# A minibinder for a PAS fold protein from Halomonas

The target is a PAS fold-containing protein from the bacterium Halomonas, and the sequence used may be just one of its domains.

Target sequence: MTTNPSELTACGSWWEHAPTGQLLVDAQGVVYACNAQLAEWIGRPSSALIGQLASGLFDPASRVVYLGLFAFRMATMGRVDEVHLVLRSVHHDDIPVLSCAARLTVDDERLTQISLLPIYRNNRLESELMYARQAAGKADDERSQALEALEQTKQQLRNIKDVHD

Starting binder, a helical miniprotein of 68 residues: SESLVEKVANMVEKFSFDNQGKAFNLAIRILEKGSPEKAREVLKEMDEAIEDLEKALEIAEKALEKLN

Backbone model:
Amino acid sequence: MTTNPSELTACGSWWEHAPTGQLLVDAQGVVYACNAQLAEWIGRPSSALIGQLASGLFDPASRVVYLGLFAFRMATMGRVDEVHLVLRSVHHDDIPVLSCAARLTVDDERLTQISLLPIYRNNRLESELMYARQAAGKADDERSQALEALEQTKQQLRNIKDVHD
Amino acid sequence: SESLVEKVANMVEKFSFDNQGKAFNLAIRILEKGSPEKAREVLKEMDEAIEDLEKALEIAEKALEKLN
Repeated sequence: MTTNPSELTACGSWWEHAPTGQLLVDAQGVVYACNAQLAEWIGRPSSALIGQLASGLFDPASRVVYLGLFAFRMATMGRVDEVHLVLRSVHHDDIPVLSCAARLTVDDERLTQISLLPIYRNNRLESELMYARQAAGKADDERSQALEALEQTKQQLRNIKDVHD
Repeated sequence: SESLVEKVANMVEKFSFDNQGKAFNLAIRILEKGSPEKAREVLKEMDEAIEDLEKALEIAEKALEKLN
């Protein structure tokens, strides 16, 4: 991406404030840059993350997946699609993320760009949809039972009326 | 105290990103096929040779060939 400075500034602002976490990793596995969203999720400023090993951003189980699977696929295929990792956060619970990655070159530096999307927000939406469907289904069942009971009562009343008259 | 898998991760992080996956998978295969004592010996040799990445990987490959 060797473009004029105004285009780089616009892309930089765009990347910096993207709603996904963005991470650049150098050839040594070190954080070269990260965007504001990722820094916010981790709870540390970008300046504290730059220069650290990227593998250390993840919980212990995800560190193993990163070193064994993620790094291997990057080296053999030049890209990673759909790998689940868990980010460590200083604020509270660690953050499960869906990750993907690709190679890129910036100013003759060979870098790996990693994009991260939190999964737990999607799980919350799915839980809310499931709850809404269950509530709607229960209400529909109650209406159907009420209608069936009313129809049976109407039939019984007709039968009684016929007999007495 | 660190588990052997944690020791492998710490050692593998010293490799360049392009070599981390290979180094990790070779080290894990050595842990799976070797006795714990022999696996520790091979991992120690790899760690001591880490400044020469080609030598460290050769040590792991040769050890794996012998651990049948």

The site on the target includes a largely helical stretch from R63 to A75, a strand and loop from V25 to G29, and nearby residues such as L53, S55 and T112. All structures and effects described here are computed, and none has been confirmed by experiment.

Mutations always refer to the binder, and each mutant is built on the best design so far and compared with it. At first this is the starting binder, which the prediction cannot place on the target with confidence.

## Binder helices 1 and 2

Q20V+G21I, a pair in helix 2, comes out behind in the prediction. A polar amide and a flexible glycine give way to branched hydrocarbons, which add nonpolar surface but are not ideal helix formers. Neither design has a reliable placement, so no contact explains the difference.

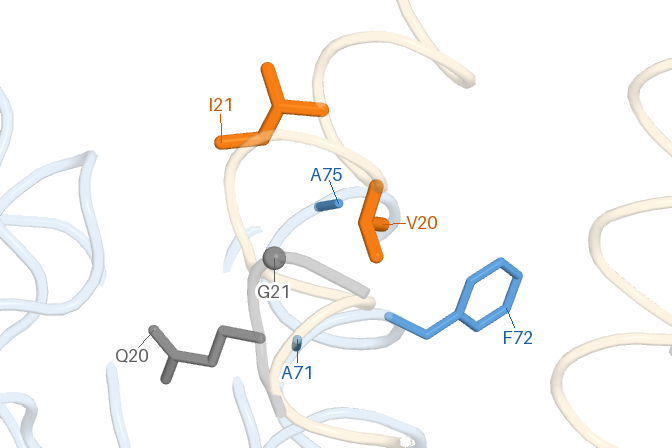
G21I and Q20V near target A71, F72 and A75, with the old binder laid onto the new pose, old side chains in gray, new ones in orange and target residues in blue. The close-ups each come from a single predicted structure, whose polar contacts are dashed; the text follows the consensus of the predictions, so the two can differ.

E13I+F15T+F24Q+N25I is disfavored by the calculation. Helix 1 loses a negative charge, the following loop loses an aromatic ring, and neighboring polar and nonpolar positions in helix 2 trade character. The docking remains uncertain, and the four effects cannot be separated.

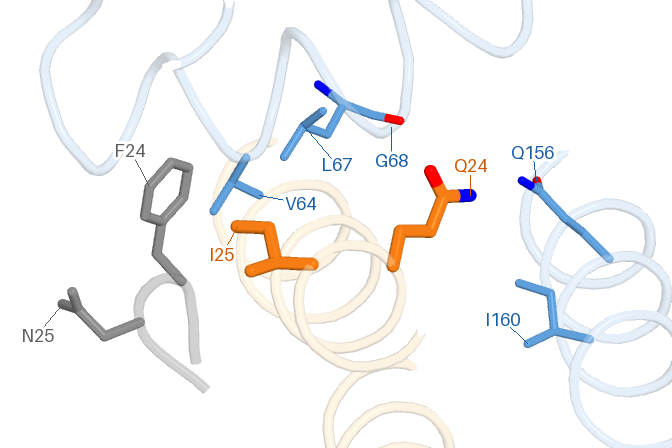
F24Q and N25I in an overlay of the two binders, with target V64, L67, G68, Q156 and I160.

The mutant S16D+D18H+Q20V+F24I is expected to hurt binding. It moves a carboxylate from the start of helix 2 into the preceding loop, and puts branched aliphatic side chains in place of an amide and a ring. Again there are no dependable contacts to interpret.

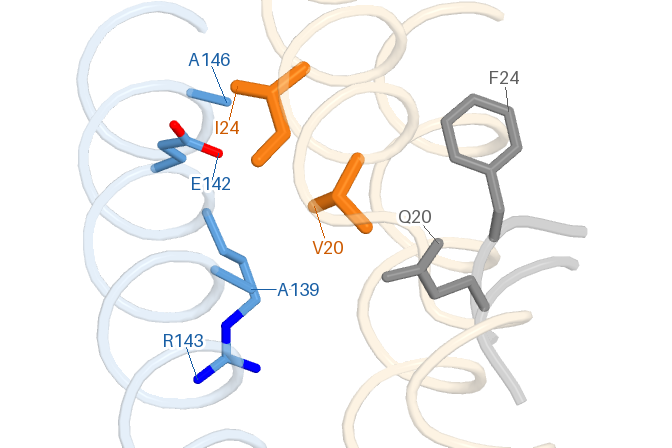
F24I and Q20V overlaid beside target A139, E142, R143 and A146.

A9V+E13Y+D18P+K22R is computed to be unfavorable. Helix 1 gains bulk at two positions a turn apart, while helix 2 loses an acid to proline and exchanges one basic residue for another. Proline is often tolerated at the start of a helix, so it cannot simply be blamed, and the unresolved complex offers no other explanation.

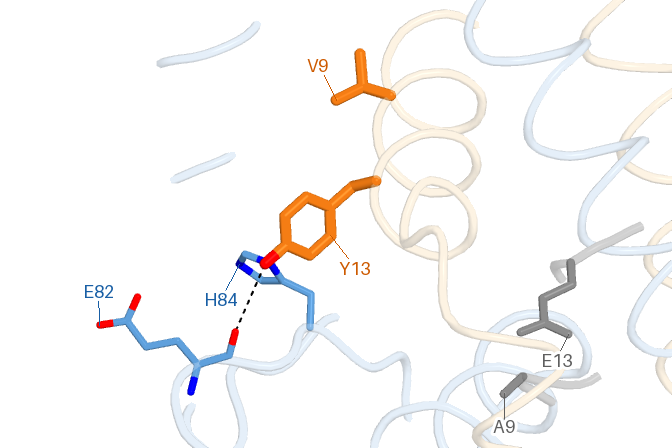
E13Y and A9V in overlay, with target E82 and H84.

With N10S+E13D+N25S, the design comes out behind in the prediction. All three side chains, two in helix 1 and one in helix 2, stay polar but become shorter. Reach matters for hydrogen bonds and salt bridges, although no particular bond can be identified in so uncertain a complex.

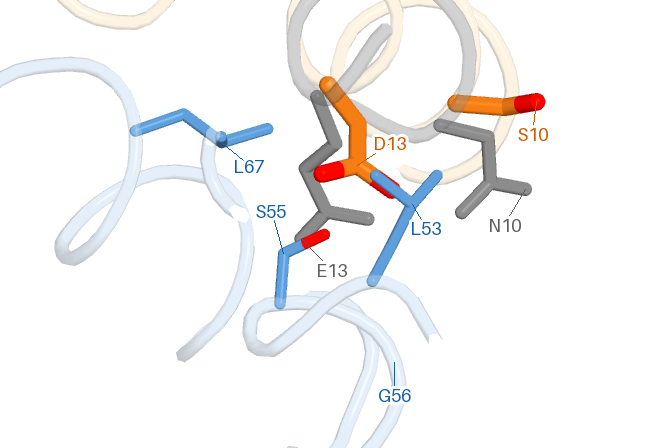
E13D and N10S superimposed near target L53, S55, G56 and L67.

The calculation disfavors A9E+N10T+F17L+D18R. Helix 1 gains an acid and a threonine, and the start of helix 2 undergoes a charge reversal next to a ring replaced by leucine. This redistribution of charge leaves the binder without a settled position.

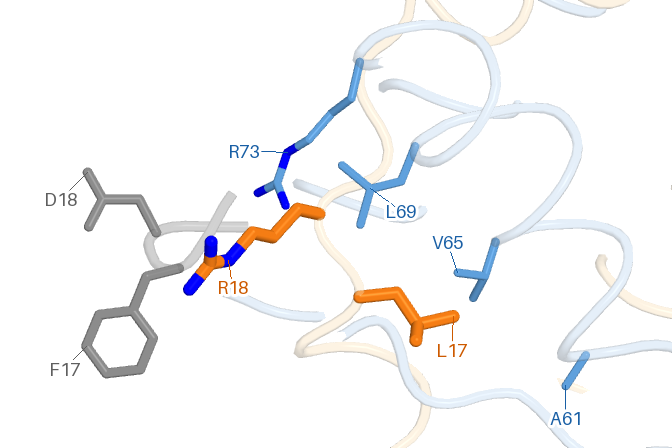
F17L and D18R in overlay, alongside target A61, V65, L69 and R73.

A9V+L31Y is expected to hurt. It enlarges one side chain in each of the first two helices, which could alter either the binder's own packing or the surface it presents. The placement is too doubtful to tell which.

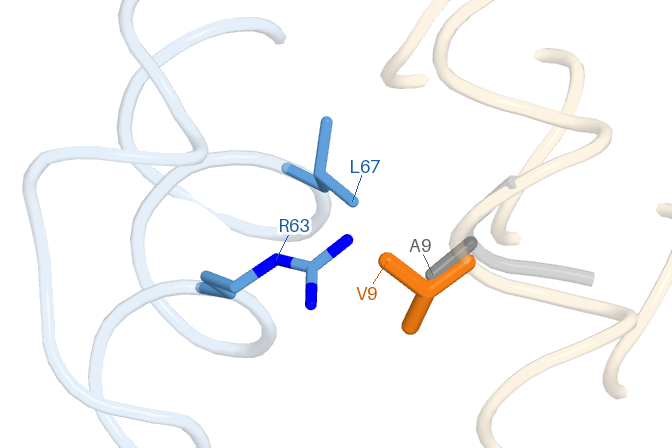
A9V, with the binders superimposed, next to target R63 and L67.

## The loop into helix 2 and its flanks

F17A+G21R+K22R, all in helix 2, comes out behind in the prediction. A large aromatic group shrinks to a methyl, and two arginines follow in the next turn. The surface becomes more positive and less hydrophobic, but no trustworthy interface links this to the result.

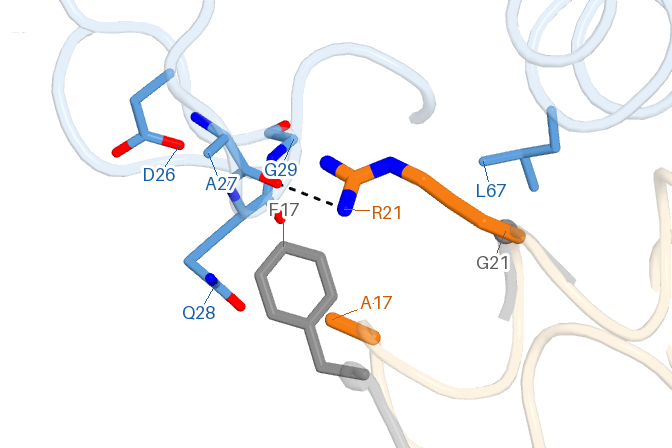
F17A and G21R overlaid near target D26, A27, Q28, G29 and L67.

The double mutant F17M+F24M is computed to be unfavorable. These positions lie two turns apart on the same face of helix 2, and methionine keeps them nonpolar while replacing flat, rigid rings with flexible chains. The binder's location is still undetermined, so the cause is too.

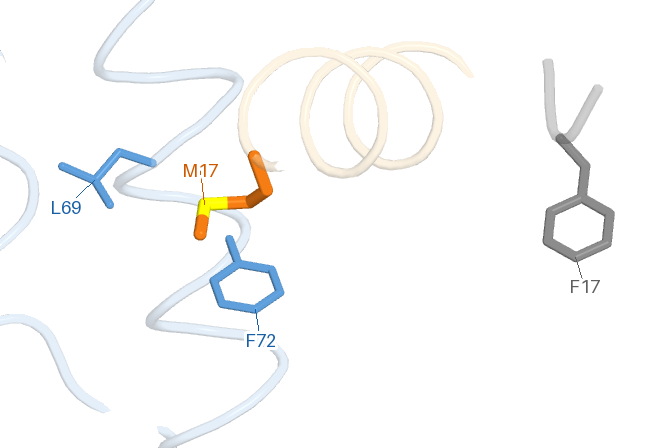
F17M in an overlay with target L69 and F72.

N10S+E13L+Q20F+F24Y is disfavored by the calculation. Helix 1 has an amide shortened to serine and an acid replaced by leucine, while helix 2 gains a ring and a hydroxyl. The added hydrophobic surface does not produce a credible docking.

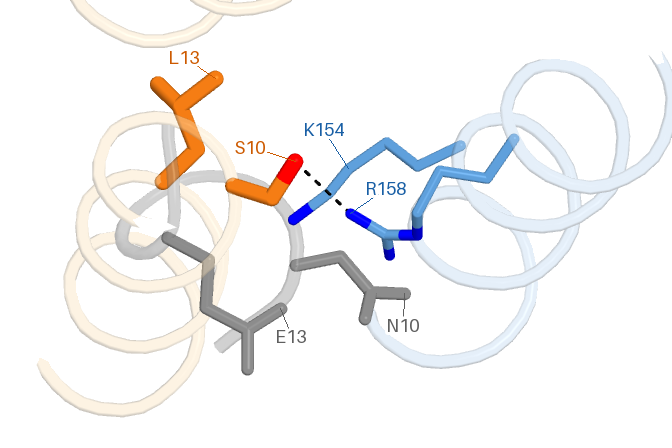
E13L and N10S superimposed beside target K154 and R158.

For N10E+S16L+F17Y, the computed effect is unfavorable. The mutant adds an acid to helix 1, makes the loop more hydrophobic and gives the ring at the start of helix 2 a hydroxyl. Its contacts are no more certain than those of the starting binder.

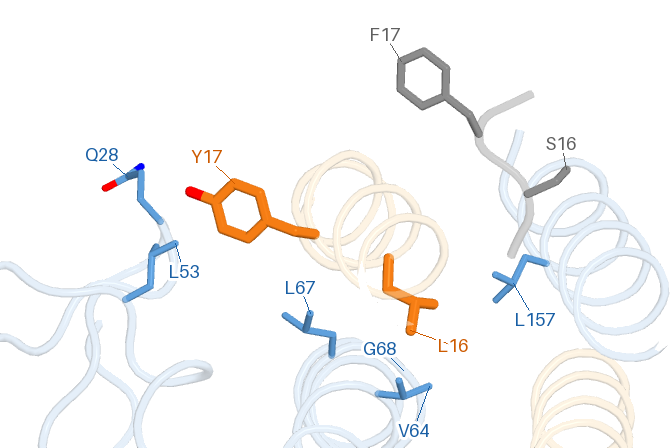
F17Y and S16L in overlay among target Q28, L53, V64, L67, G68 and L157.

E13M+F17W is expected to hurt binding. On either side of the loop, a charged side chain becomes nonpolar and an aromatic one grows larger. Such groups can pay off when they fill a matching hollow, but the prediction establishes no such fit.

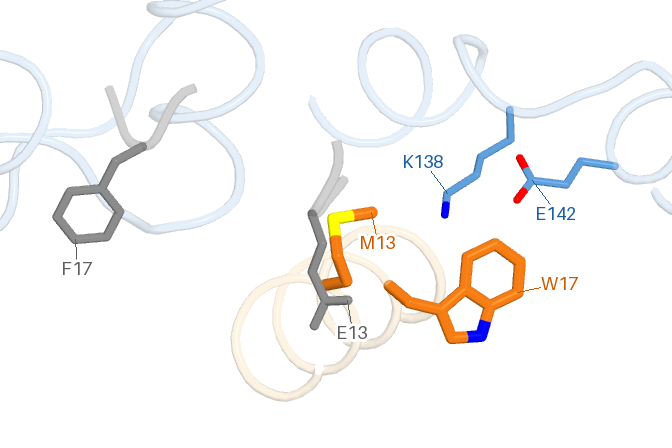
F17W and E13M overlaid near target K138 and E142.

The mutant E13H+S16N+F17L+D18F comes out behind in the prediction. It removes an acid from each side of the loop, puts an amide within it and moves phenylalanine one position along helix 2. No defined interface emerges to explain the outcome, and the starting binder remains the best design so far.

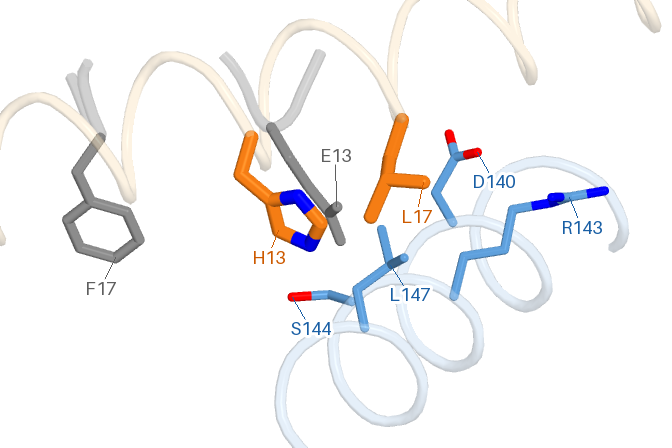
F17L and E13H superimposed, with target D140, R143, S144 and L147.

## The edges of the interface

V5L+V12A+I28M+E51G is strongly favored by the calculation, and all four mutations are carried forward. The binder now has a defined placement, in which L5, early in helix 1, rests against target V64. Leucine reaches farther than valine and suits this small hydrophobic partner.

The other new residues, A12 in helix 1, M28 in helix 2 and G51 in a later loop, make no persistent contact with the target. Three of the mutations replace β-branched side chains with better helix formers, so the gain may come partly from how the binder folds and presents its surface. None is tested alone, and L5 cannot be given sole credit.

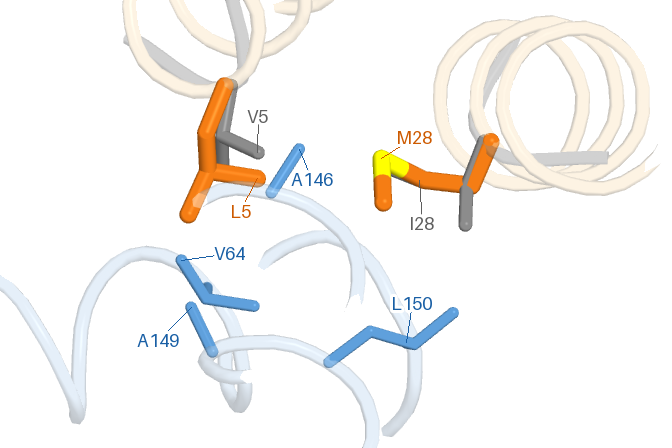
V5L and I28M in an overlay of the binders, with target V64, A146, A149 and L150.

D18E+L43I is computed to be favorable, and both mutations are kept. Before the change, binder D18 at the start of helix 2 forms salt bridges with target R103 and R110. The longer E18 no longer makes them and only brushes target A27 and A75. Binder N25 also loses its packing against target G68, while position 43, in helix 3, has no lasting target contact as either leucine or isoleucine.

These contacts do not explain the gain. The result does suggest that the salt bridges are dispensable, perhaps because exposed ion pairs compete with water and often contribute little.

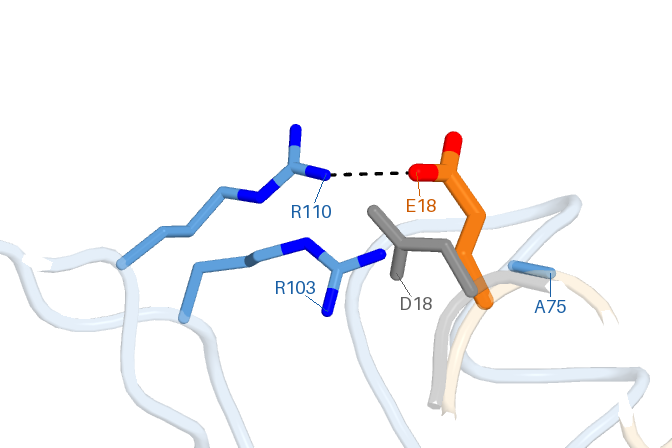
D18E with target A75, R103 and R110.

## Helix 1 and the surrounding scaffold

V8I+N10K+E65K comes out far behind in the prediction. In the best design so far, N10 in helix 1 forms a hydrogen bond with target R63, whereas K10 only grazes that residue. The amide oxygen of asparagine can accept a hydrogen bond from arginine, but lysine offers no acceptor and brings a like charge.

Positions 8, in helix 1, and 65, in helix 4, stay off the interface before and after. N10K is therefore the likeliest cause, although indirect effects of the other two remain possible.

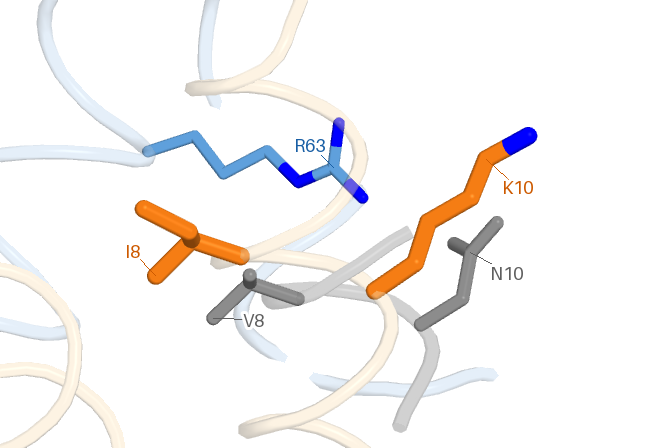
N10K and V8I with target R63.

The calculation strongly disfavors N10K+R29G. The hydrogen bond from binder N10 to target R63 again gives way to a glancing contact, and this time the binder shifts on the target. Binder position 29, in helix 2, does not engage the target as arginine or as glycine. Two large setbacks sharing N10K strengthen the inference that lysine is a poor partner for target R63, though neither isolates it.

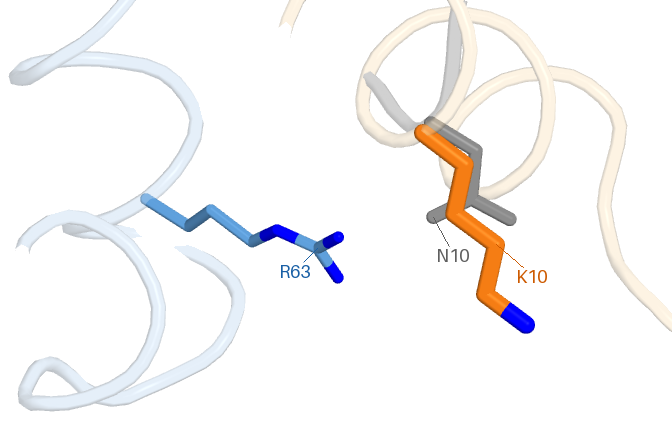
N10K beside target R63.

E2D+L4M+F15M+Q20H is expected to hurt considerably. Beforehand, binder Q20 in helix 2 lies against target L67, and F15 in the loop lightly touches target Q28. E2 near the N-terminus and L4 in helix 1 have no regular target partners. After the mutations, the binder can no longer be placed reliably.

Histidine's rigid ring may fit against target L67 less well than glutamine's flexible chain, or the two methionines may alter the binder's internal packing. Without a dependable new structure, these possibilities cannot be distinguished.

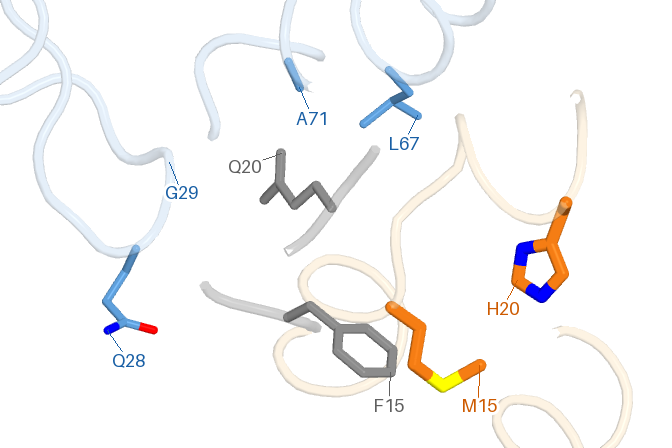
Q20H and F15M, with the mutant laid onto the earlier design's pose, near target Q28, G29, L67 and A71.

M11I+R29G+E58S comes out ahead in the prediction, and the three mutations are retained. They lie in helices 1, 2 and 4, and none of these positions holds a target contact before or after. The contacts thus give no reason for the gain, which may arise within the binder's fold. R29G is evidently tolerated in this combination, which points further to N10K as the cause of the setback when those two are paired.

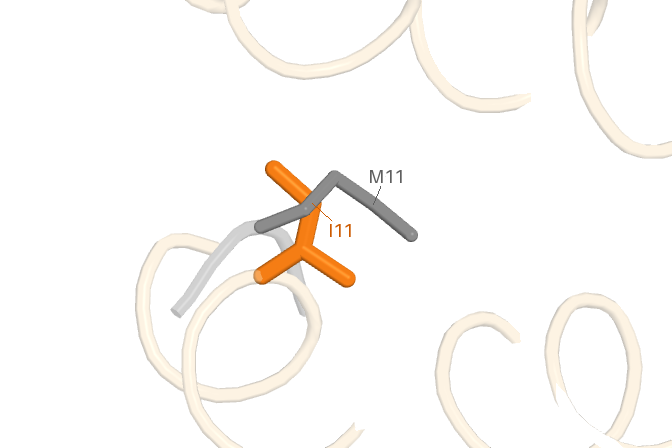
M11I, with no target residue close enough to be drawn.

## The assembled interface

This last mutant is the best design overall. It carries V5L+M11I+V12A+D18E+I28M+R29G+L43I+E51G+E58S, comes out far ahead of the starting binder in the prediction, and has a confidently modelled interface.

Final binder: SESLLEKVANIAEKFSFENQGKAFNLAMGILEKGSPEKAREVIKEMDEAIGDLEKALSIAEKALEKLN

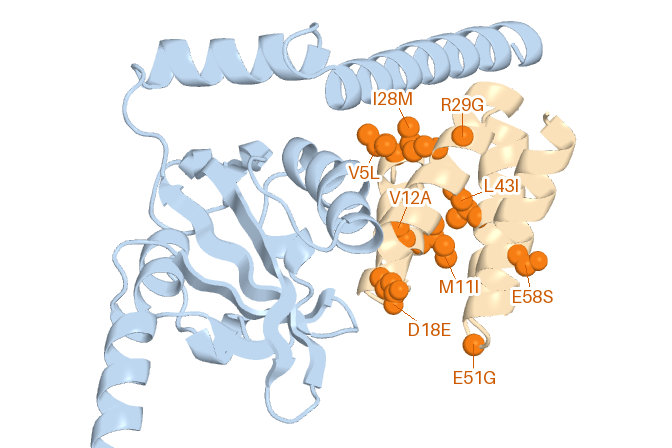
The final complex, with the target in pale blue, the binder in pale orange and side chains that differ from the start as orange spheres.

## What the target asks of a binder

The predictions favor a binder that presents two helices to the site. On helix 1, an aliphatic side chain such as L5 covers target V64, and the small A9 lies against target R63. That arginine is best met by oxygen-bearing partners: binder N10 forms a hydrogen bond with it and E13 a salt bridge. E13 also hydrogen-bonds to target S55 and fits against target L53, S55 and L67.

On helix 2, the favored design has aromatic rings at positions 17 and 24. F17 nestles among target A27, G29, Y66, A71, M74 and T112, and forms a backbone-to-backbone hydrogen bond with target A27. F24 covers target V64, L67 and G68, where the absence of a glycine side chain leaves room for a ring. Binder amides complete this face, with Q20 against target L67 and N25 hydrogen-bonded to the backbone of target G68.

Of these main contact residues, only L5 is new. The rest are already present in the starting binder, which suggests that the surrounding scaffold matters for presenting them. Every mutant altering position 9, 10, 13, 17, 20, 24 or 25 is disfavored, though always with several mutations at once and mostly in uncertain complexes, so no residue is shown to be irreplaceable.

The predictions argue most clearly against lysine at position 10, facing target R63, and give no reason to preserve salt bridges to target R103 and R110. They favor keeping the aromatic and polar contacts intact while varying the residues around and behind them.